Substitutions in an antibody Fv designed against Protein FAM72

Target, Protein FAM72: MRPHFRSKVVCILNCLHCSSQVCKRGMKAILLADTNIELFSTDAPPFGVQLVYDDYLTRNCQCRIRDVACLGCGNVIGYHVTQPCGPCMDACNNGHFWMFHVTEVNSHERPSGQGKLLLLKS

Starting Fv, numbered sequentially along each chain: VH: EVKLVESGPELKKPGETVKISCKASGFDITKHIMNWVKQAPGKGLKWMGWISAVLSATTYADDFKGRFAFSLETSASTAYLQINNLKNEDTATYFCARYNITDNLLDYWGQGTTLTVSS VL: DIVMTQAPATLSVTPGDRVSLSCRASQSIDDLVYWYQQKSHESPRLLLKYASESLSGIPSRFSGSGSGSDFTLTINSVEPEDVGMYYCQNDWSQQLTFGGGTKLEIK

Co-folded model of the target and the binder:
Amino acid sequence: MRPHFRSKVVCILNCLHCSSQVCKRGMKAILLADTNIELFSTDAPPFGVQLVYDDYLTRNCQCRIRDVACLGCGNVIGYHVTQPCGPCMDACNNGHFWMFHVTEVNSHERPSGQGKLLLLKS
Amino acid sequence: EVKLVESGPELKKPGETVKISCKASGFDITKHIMNWVKQAPGKGLKWMGWISAVLSATTYADDFKGRFAFSLETSASTAYLQINNLKNEDTATYFCARYNITDNLLDYWGQGTTLTVSS
Amino acid sequence: DIVMTQAPATLSVTPGDRVSLSCRASQSIDDLVYWYQQKSHESPRLLLKYASESLSGIPSRFSGSGSGSDFTLTINSVEPEDVGMYYCQNDWSQQLTFGGGTKLEIK
């Protein structure tokens, strides 16, 4: 259950429900298992979120995931891949295991102090 | 006006327990993350961890797992730091600080509570 | 966990000097660095966020630079009231860790 980056622009993500900033380095991506699904991904556990409930298997592959909730309001806004399956690791190894549903967050592009957009380094 | 007011100085002996309070006013303590920071005499700042009322979530830095417990009394707008089985190395000033998850920074700090642990 | 290493441990300067304080992270952390000033017997005060972003009420002589793993706080012209400790801090993940600090003192 690994995303493919749609853009290398780094975004700030805010919880749609309470406006708390839940991620400072969100990357827009699509789900490789279902390219109709867009999401944001990041590579380190964001400050302002908490893993909740037990992990479970995804519907699209054999990855195990846990729900991610906003620490501002408690709503589930994404998931964390706790154990990627072999095919997902082979297909895309970008190191991003934290996902946010596009319907649960607002995004805006993160500029550098030079007025340029902050980009993910390859 | 946002304020964090900590309890007064503590003088303790090894093996005892202390509970330091941090009373918040001017904001809803349940909508922010409360952090604790230790500063031993003549030393730097050491982050101890945080507590949030949302999801009853806590995190402790590795050096503070075990004898240290954070709690909240939301009806009193107060965060607590409890240190069990006190040791001489617990002698320090303990700050509470608010992490503002909208602005992503430690924006308000308590005045610090001085704890002295000696035989 | 990310380790923040500050250098030098102590800077002895003359008012008016331009000084630079170093902070190095044990891994790349973009610009997710914050700088604090702590005067004697006071609580820390935030000077800069996101490595270089100025805050309201902070004198313009304080500036920051860096990205990735190497960060610098610059005081363009040191004033006597700038004496104190300076700490860098990161929030890359759910761990908020501080550097060891740099003491700024007047000769």

All structures and binding effects described here come from computation, not from experiment.

What happens when heavy-chain Y99M + N104D is introduced into the starting design? The pair is predicted to be strongly deleterious, and the starting design remains the parent sequence. Heavy-chain Tyr99 originally rests against target Phe47, and Asn104 against target Gln21 and Lys24. The mutant cannot be placed reliably on the target, so its contacts are unknown, and this result alone cannot separate the two substitutions.

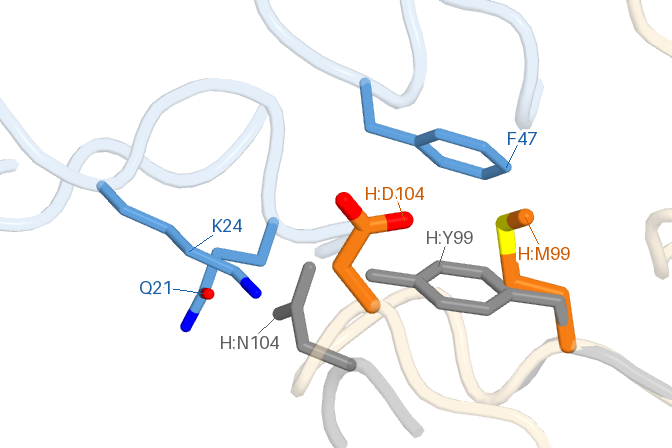
Heavy-chain Y99M + N104D is overlaid on the parent pose near target Gln21, Lys24 and Phe47, with old side chains gray, new ones orange and target residues blue. Each close-up shows one of several predicted models, with close polar atoms joined by dashes; the discussion ignores those that don't recur across predictions.

How does light-chain D31N, which removes a charge from CDR-L1, affect the interface? The modelled interaction gets stronger, and this mutant becomes the parent sequence. Asp31 forms a salt bridge with target Arg110, whereas Asn31 hydrogen-bonds to that arginine and to the backbone of target Pro111. Light-chain Asp91 also settles against target Lys24. An amide can both donate and accept hydrogen bonds, which may suit this spot better than a carboxylate does.

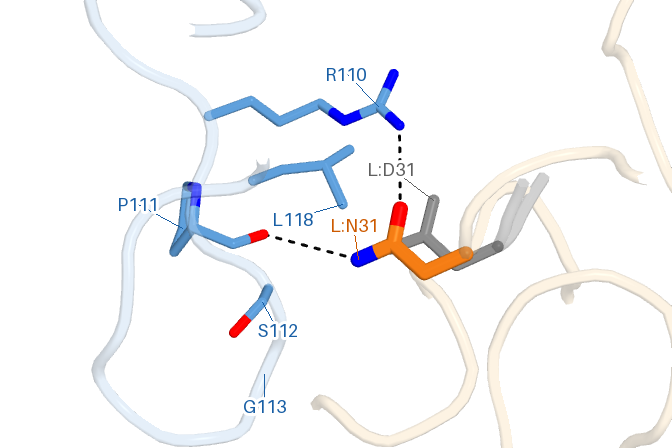
Light-chain D31N is shown beside target Arg110, Pro111, Ser112 and Gly113.

What is the effect of light-chain Y50F + S93P? It is predicted to be harmful and is not kept. In CDR-L2, Phe50 retains the tyrosine's contact with target Ile12 and adds target Arg110. In CDR-L3, Ser93 sits against target Pro45, but Pro93 only grazes target Ala44 and Pro45. Light-chain Asp91 also loses its packing against target Lys24. The rigid proline may fit the loop poorly, although neither substitution is tested alone.

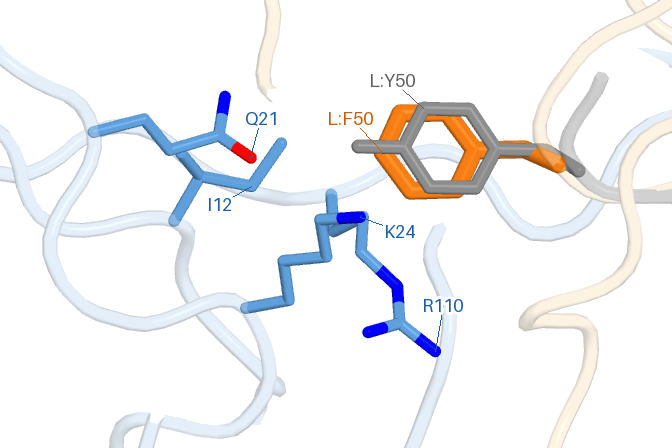
Light-chain Y50F appears with target Ile12, Gln21, Lys24 and Arg110.

How does light-chain L32V + D91Q compare with the parent sequence? The modelled interaction gets far weaker, so the mutant is dropped. In the parent, Leu32 lies against target Lys24 and Arg110, while Asp91 forms a salt bridge with that lysine. No dependable binding arrangement emerges for the mutant. Shortening the leucine while neutralizing the aspartate plausibly deprives the lysine of both nonpolar cover and a charge partner.

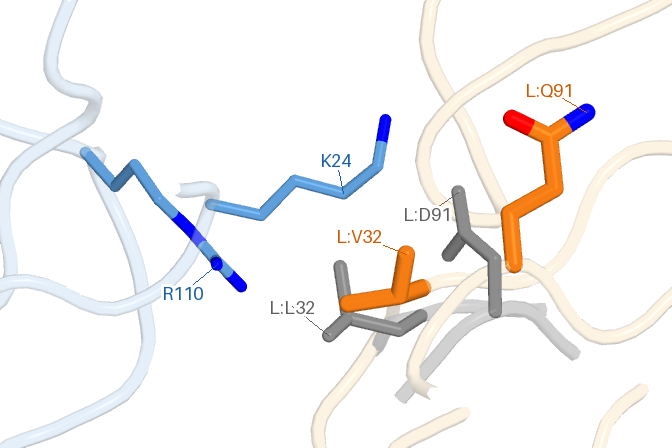
Light-chain L32V + D91Q is shown with target Lys24 and Arg110.

What does light-chain Y50L do? This substitution is predicted to be neutral, and the parent sequence stays as it is. Tyr50 contacts target Ile12, whereas Leu50 merely brushes target Lys24, so the aromatic ring seems dispensable here. Light-chain Asp91 again loses its packing against target Lys24, which suggests that this loss alone does not explain the result for Y50F + S93P.

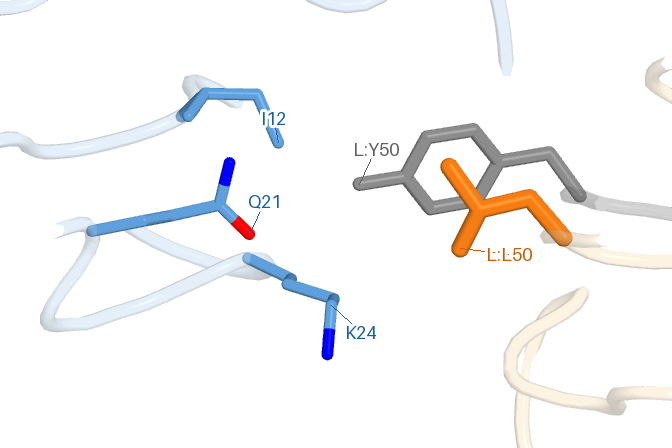
Light-chain Y50L is drawn near target Ile12, Gln21 and Lys24.

What follows from heavy-chain V54L + light-chain D30Y? The combination is predicted to be very harmful and is discarded. In the parent, Val54 of CDR-H2 fits against target Leu71, Gly72 and Cys73, and Asp30 of CDR-L1 forms salt bridges with target Arg25 and Arg110. The mutant has no trustworthy modelled position. Crowding by the larger leucine, loss of the negative charge, or both could be responsible.

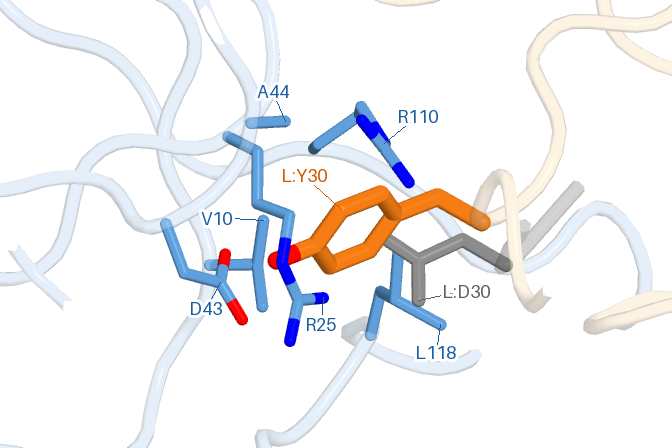
Light-chain D30Y is overlaid on the parent pose near target Arg25, Asp43, Ala44 and Arg110.

How does heavy-chain A57K + light-chain W92Y fare? The modelled interaction gets weaker, and neither substitution is carried forward. Lys57 keeps the alanine's contact with target Gln50 and also reaches target Leu71. Tyr92, like the tryptophan, lies against target Arg25 and Ala44, and it adds a hydrogen bond to the arginine. These apparent gains do not explain the outcome.

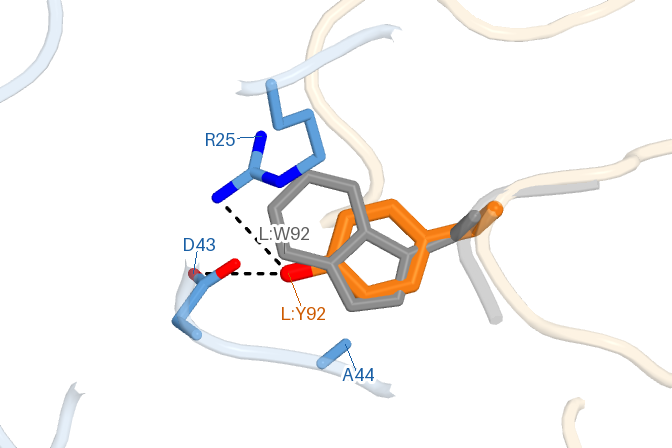
Light-chain W92Y is shown beside target Arg25, Asp43 and Ala44.

What does heavy-chain N104D do on its own? It is predicted to be strongly deleterious and is rejected. Asn104 of CDR-H3 touches target Gln21 and Lys24, with a backbone hydrogen bond to the lysine, while the Asp104 mutant yields no reliable complex. An acid might look attractive beside a lysine, but light-chain Asp91 already pairs with this one. Excess negative charge or the loss of a hydrogen-bond donor may be the problem. This substitution could by itself account for the result with Y99M + N104D.

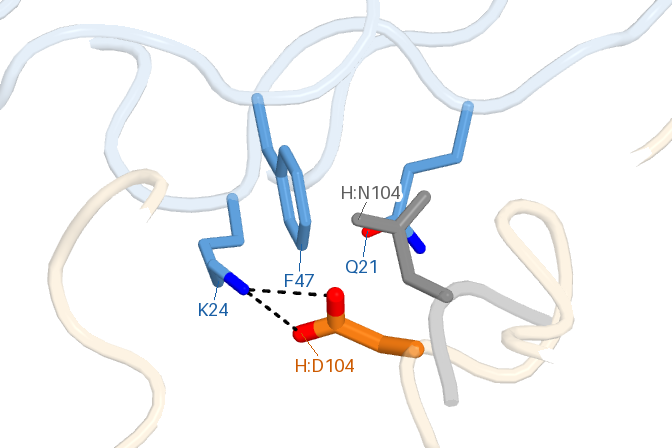
Heavy-chain N104D appears with target Gln21, Lys24 and Phe47.

How does the interface respond to heavy-chain Y99L? The substitution is predicted to be beneficial and enters the parent sequence. Leu99 contacts target Phe47 just as the tyrosine does, and the differences lie further along CDR-H3. The backbones of heavy-chain Ile101 and Thr102 gain hydrogen bonds to target Ser20 and Asn14, respectively. Heavy-chain Asn104 gains one to the backbone of target Gln21 while giving up its packing against target Lys24. A smaller side chain may let the loop settle more favorably.

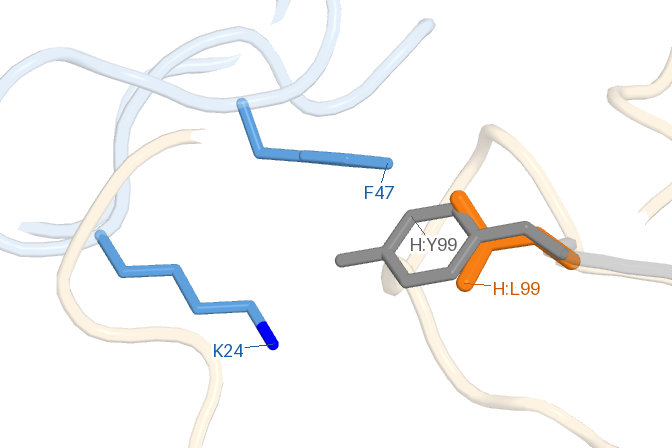
Heavy-chain Y99L is drawn with target Lys24 and Phe47.

What happens when light-chain D91E lengthens an acidic side chain? The modelled interaction is about as strong as before, and the parent sequence keeps Asp91. Glu91 preserves the salt bridge and packing with target Lys24 and also reaches target Phe47. Light-chain Tyr50 and Gln94 gain contacts, while heavy-chain Asn104 loses its packing against target Gln21. Either acid appears able to serve the lysine.

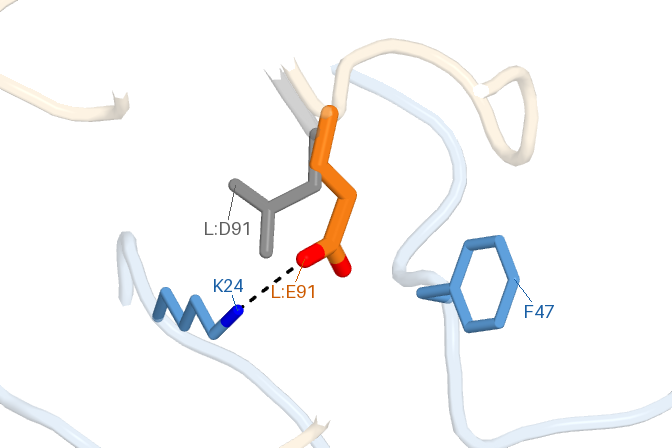
Light-chain D91E is shown near target Lys24 and Phe47.

What is the result of heavy-chain I101V + N104S? The pair is predicted to be harmless but offers no advantage, so it is not adopted. Val101 keeps the isoleucine's packing against target Ser20 and its backbone pairing with target Gln21, though the loop's backbone hydrogen bonds to target Ser20 and Asn14 disappear. Ser104, like asparagine, hydrogen-bonds to target Gln21, and its backbone bonds to target Lys24. Set beside N104D, this suggests that the position prefers an uncharged polar side chain.

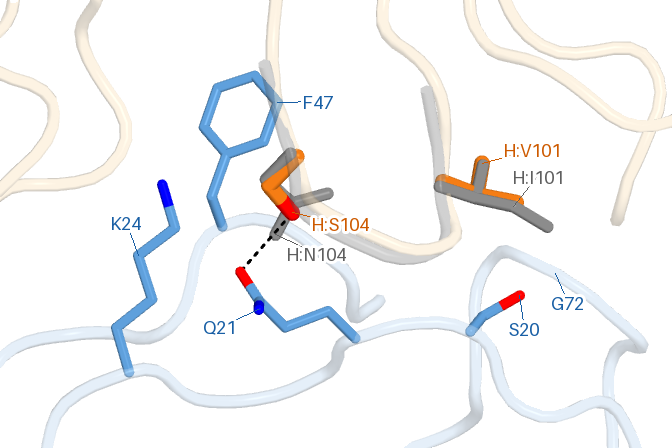
Heavy-chain I101V + N104S appears with target Ser20, Gln21, Lys24 and Phe47.

What does heavy-chain S52N + L55H do in CDR-H2? The modelled interaction becomes much weaker, and the parent sequence is retained. Ser52 hardly reaches target Leu71, whereas Asn52 hydrogen-bonds to its backbone. However, Leu55 rests on target Val52 and Gly74, and His55 finds no lasting contact. Heavy-chain Val54 also comes away from target Leu71, Gly72 and Cys73. The new hydrogen bond seems a poor exchange for this nonpolar packing.

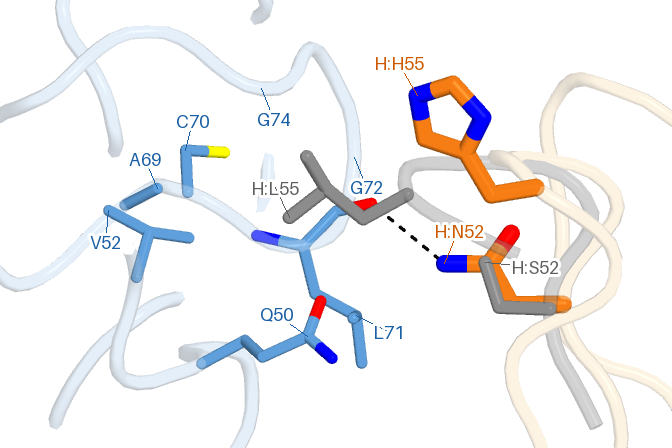
Heavy-chain S52N + L55H is shown with target Val52, Leu71, Gly72 and Gly74.

How does heavy-chain L55V + light-chain W92M turn out? This mutant is predicted to be highly deleterious and is set aside. Val55 touches target Leu71 instead of the leucine's partners, target Val52 and Gly74, while Met92 keeps the tryptophan's contacts with target Arg25 and Ala44. Heavy-chain Thr102 loses its bond to target Asn14, and light-chain Asp91 its packing against target Lys24. Leucine's reach may matter, but so may tryptophan's broad ring.

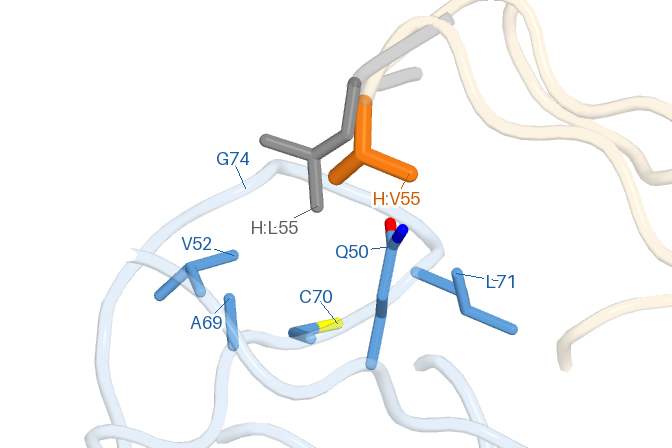
Heavy-chain L55V is drawn near target Gln50, Val52, Leu71 and Gly74.

What comes of light-chain Y50V + E53V in CDR-L2? The pair is predicted to be harmful, leaving the parent sequence unchanged. In the current parent, Tyr50 lies against target Ile12 and Arg110, and Glu53 skims target Pro111. Neither valine holds a contact with the target. Because Y50L is tolerated in an earlier parent, valine's short, branched shape or the loss of the glutamate may matter more than removal of the ring.

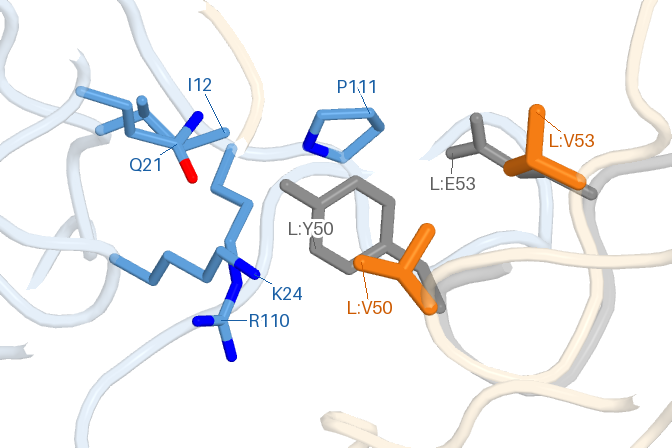
Light-chain Y50V + E53V appears with target Ile12, Lys24, Arg110 and Pro111.

How does heavy-chain W50Y + L99I affect the design? The modelled interaction gets stronger, and both substitutions join the parent sequence. Heavy-chain Tyr50 keeps the tryptophan's contacts with target Phe47 and Leu71, and Ile99 keeps the leucine's contact with target Phe47. The light chain gains packing against target Lys24, Asp43 and Pro46, while some contacts with target Asn14, Gln21 and Arg110 are lost. A better fit around the target phenylalanine is plausible, but neither substitution can be credited alone.

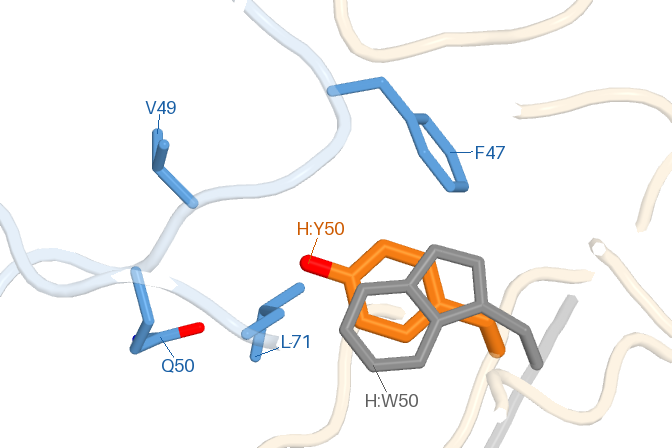
Heavy-chain W50Y is shown with target Phe47, Val49, Gln50 and Leu71.

What is the effect of heavy-chain I101T + light-chain Q94N? Together they are predicted to be helpful, and the mutant becomes the parent sequence. Thr101 retains the isoleucine's contacts with target Ser20 and Gln21 and adds a hydrogen bond to the serine. Gln94 contacts target Pro45, Pro46 and Trp98, whereas the shorter Asn94 pairs backbone to backbone with target Pro45 and lies against it and target Phe47. Heavy-chain Asp103 and Asn104 gain hydrogen bonds to target Lys24 and Phe47, respectively, although light-chain Trp92 leaves target Asp43 and Ala44. The added polar contacts may underlie the joint benefit.

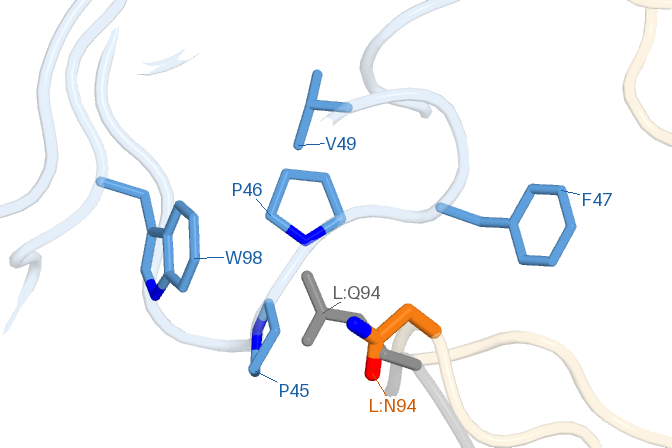
Light-chain Q94N is drawn beside target Pro45, Pro46, Phe47 and Trp98.

What does light-chain N94V do? It is predicted to be deleterious, so Asn94 stays. Val94 preserves the backbone hydrogen bond with target Pro45 and the contact with target Phe47, but no longer packs against the proline. Heavy-chain Thr101 also loses its hydrogen bond to target Ser20. The branched valine may fit this target loop less well and shift the wider interface.

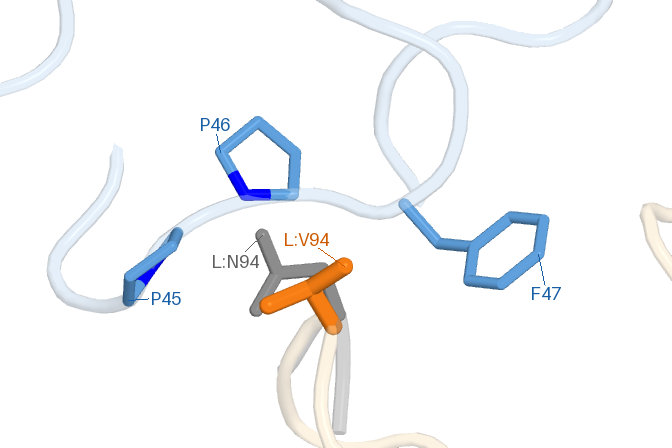
Light-chain N94V appears with target Pro45, Pro46 and Phe47.

The best design overall carries heavy-chain W50Y + Y99I + I101T and light-chain D31N + Q94N. Its modelled interaction is far stronger than that of the starting design, and its interface is predicted with confidence.

Final Fv: VH: EVKLVESGPELKKPGETVKISCKASGFDITKHIMNWVKQAPGKGLKWMGYISAVLSATTYADDFKGRFAFSLETSASTAYLQINNLKNEDTATYFCARINTTDNLLDYWGQGTTLTVSS VL: DIVMTQAPATLSVTPGDRVSLSCRASQSIDNLVYWYQQKSHESPRLLLKYASESLSGIPSRFSGSGSGSDFTLTINSVEPEDVGMYYCQNDWSNQLTFGGGTKLEIK

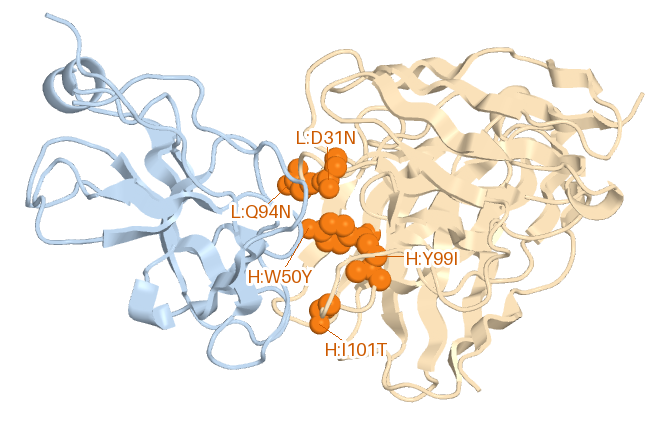
The whole final complex shows the target in pale blue and the binder in pale orange, with side chains that differ from the start as orange spheres.

Against this target, the predictions favor nonpolar cover for target Phe47 and Leu71, supplied by heavy-chain Ile33, Tyr50 and Ile99 and light-chain Leu96. An aliphatic side chain is preferred over tyrosine at heavy-chain position 99. Nearby, heavy-chain Val54 and Leu55 cover target Val52 and the stretch from Leu71 to Gly74. These two residues and light-chain Trp92 look worth preserving, although the evidence comes only from paired substitutions.

On the target's basic patch, the predictions favor selectively placed charge: light-chain Asp30 for target Arg25 and Arg110, either acid at light-chain position 91 for target Lys24, but a neutral asparagine at light-chain position 31. Small, uncharged polar residues suit heavy-chain positions 101 and 104 near target Ser20 and Gln21, and asparagine suits light-chain position 94 beside target Pro45. The predictions argue most directly against aspartate at heavy-chain position 104 and valine at light-chain position 94, and more tentatively against giving up CDR-H2 packing for a new hydrogen bond.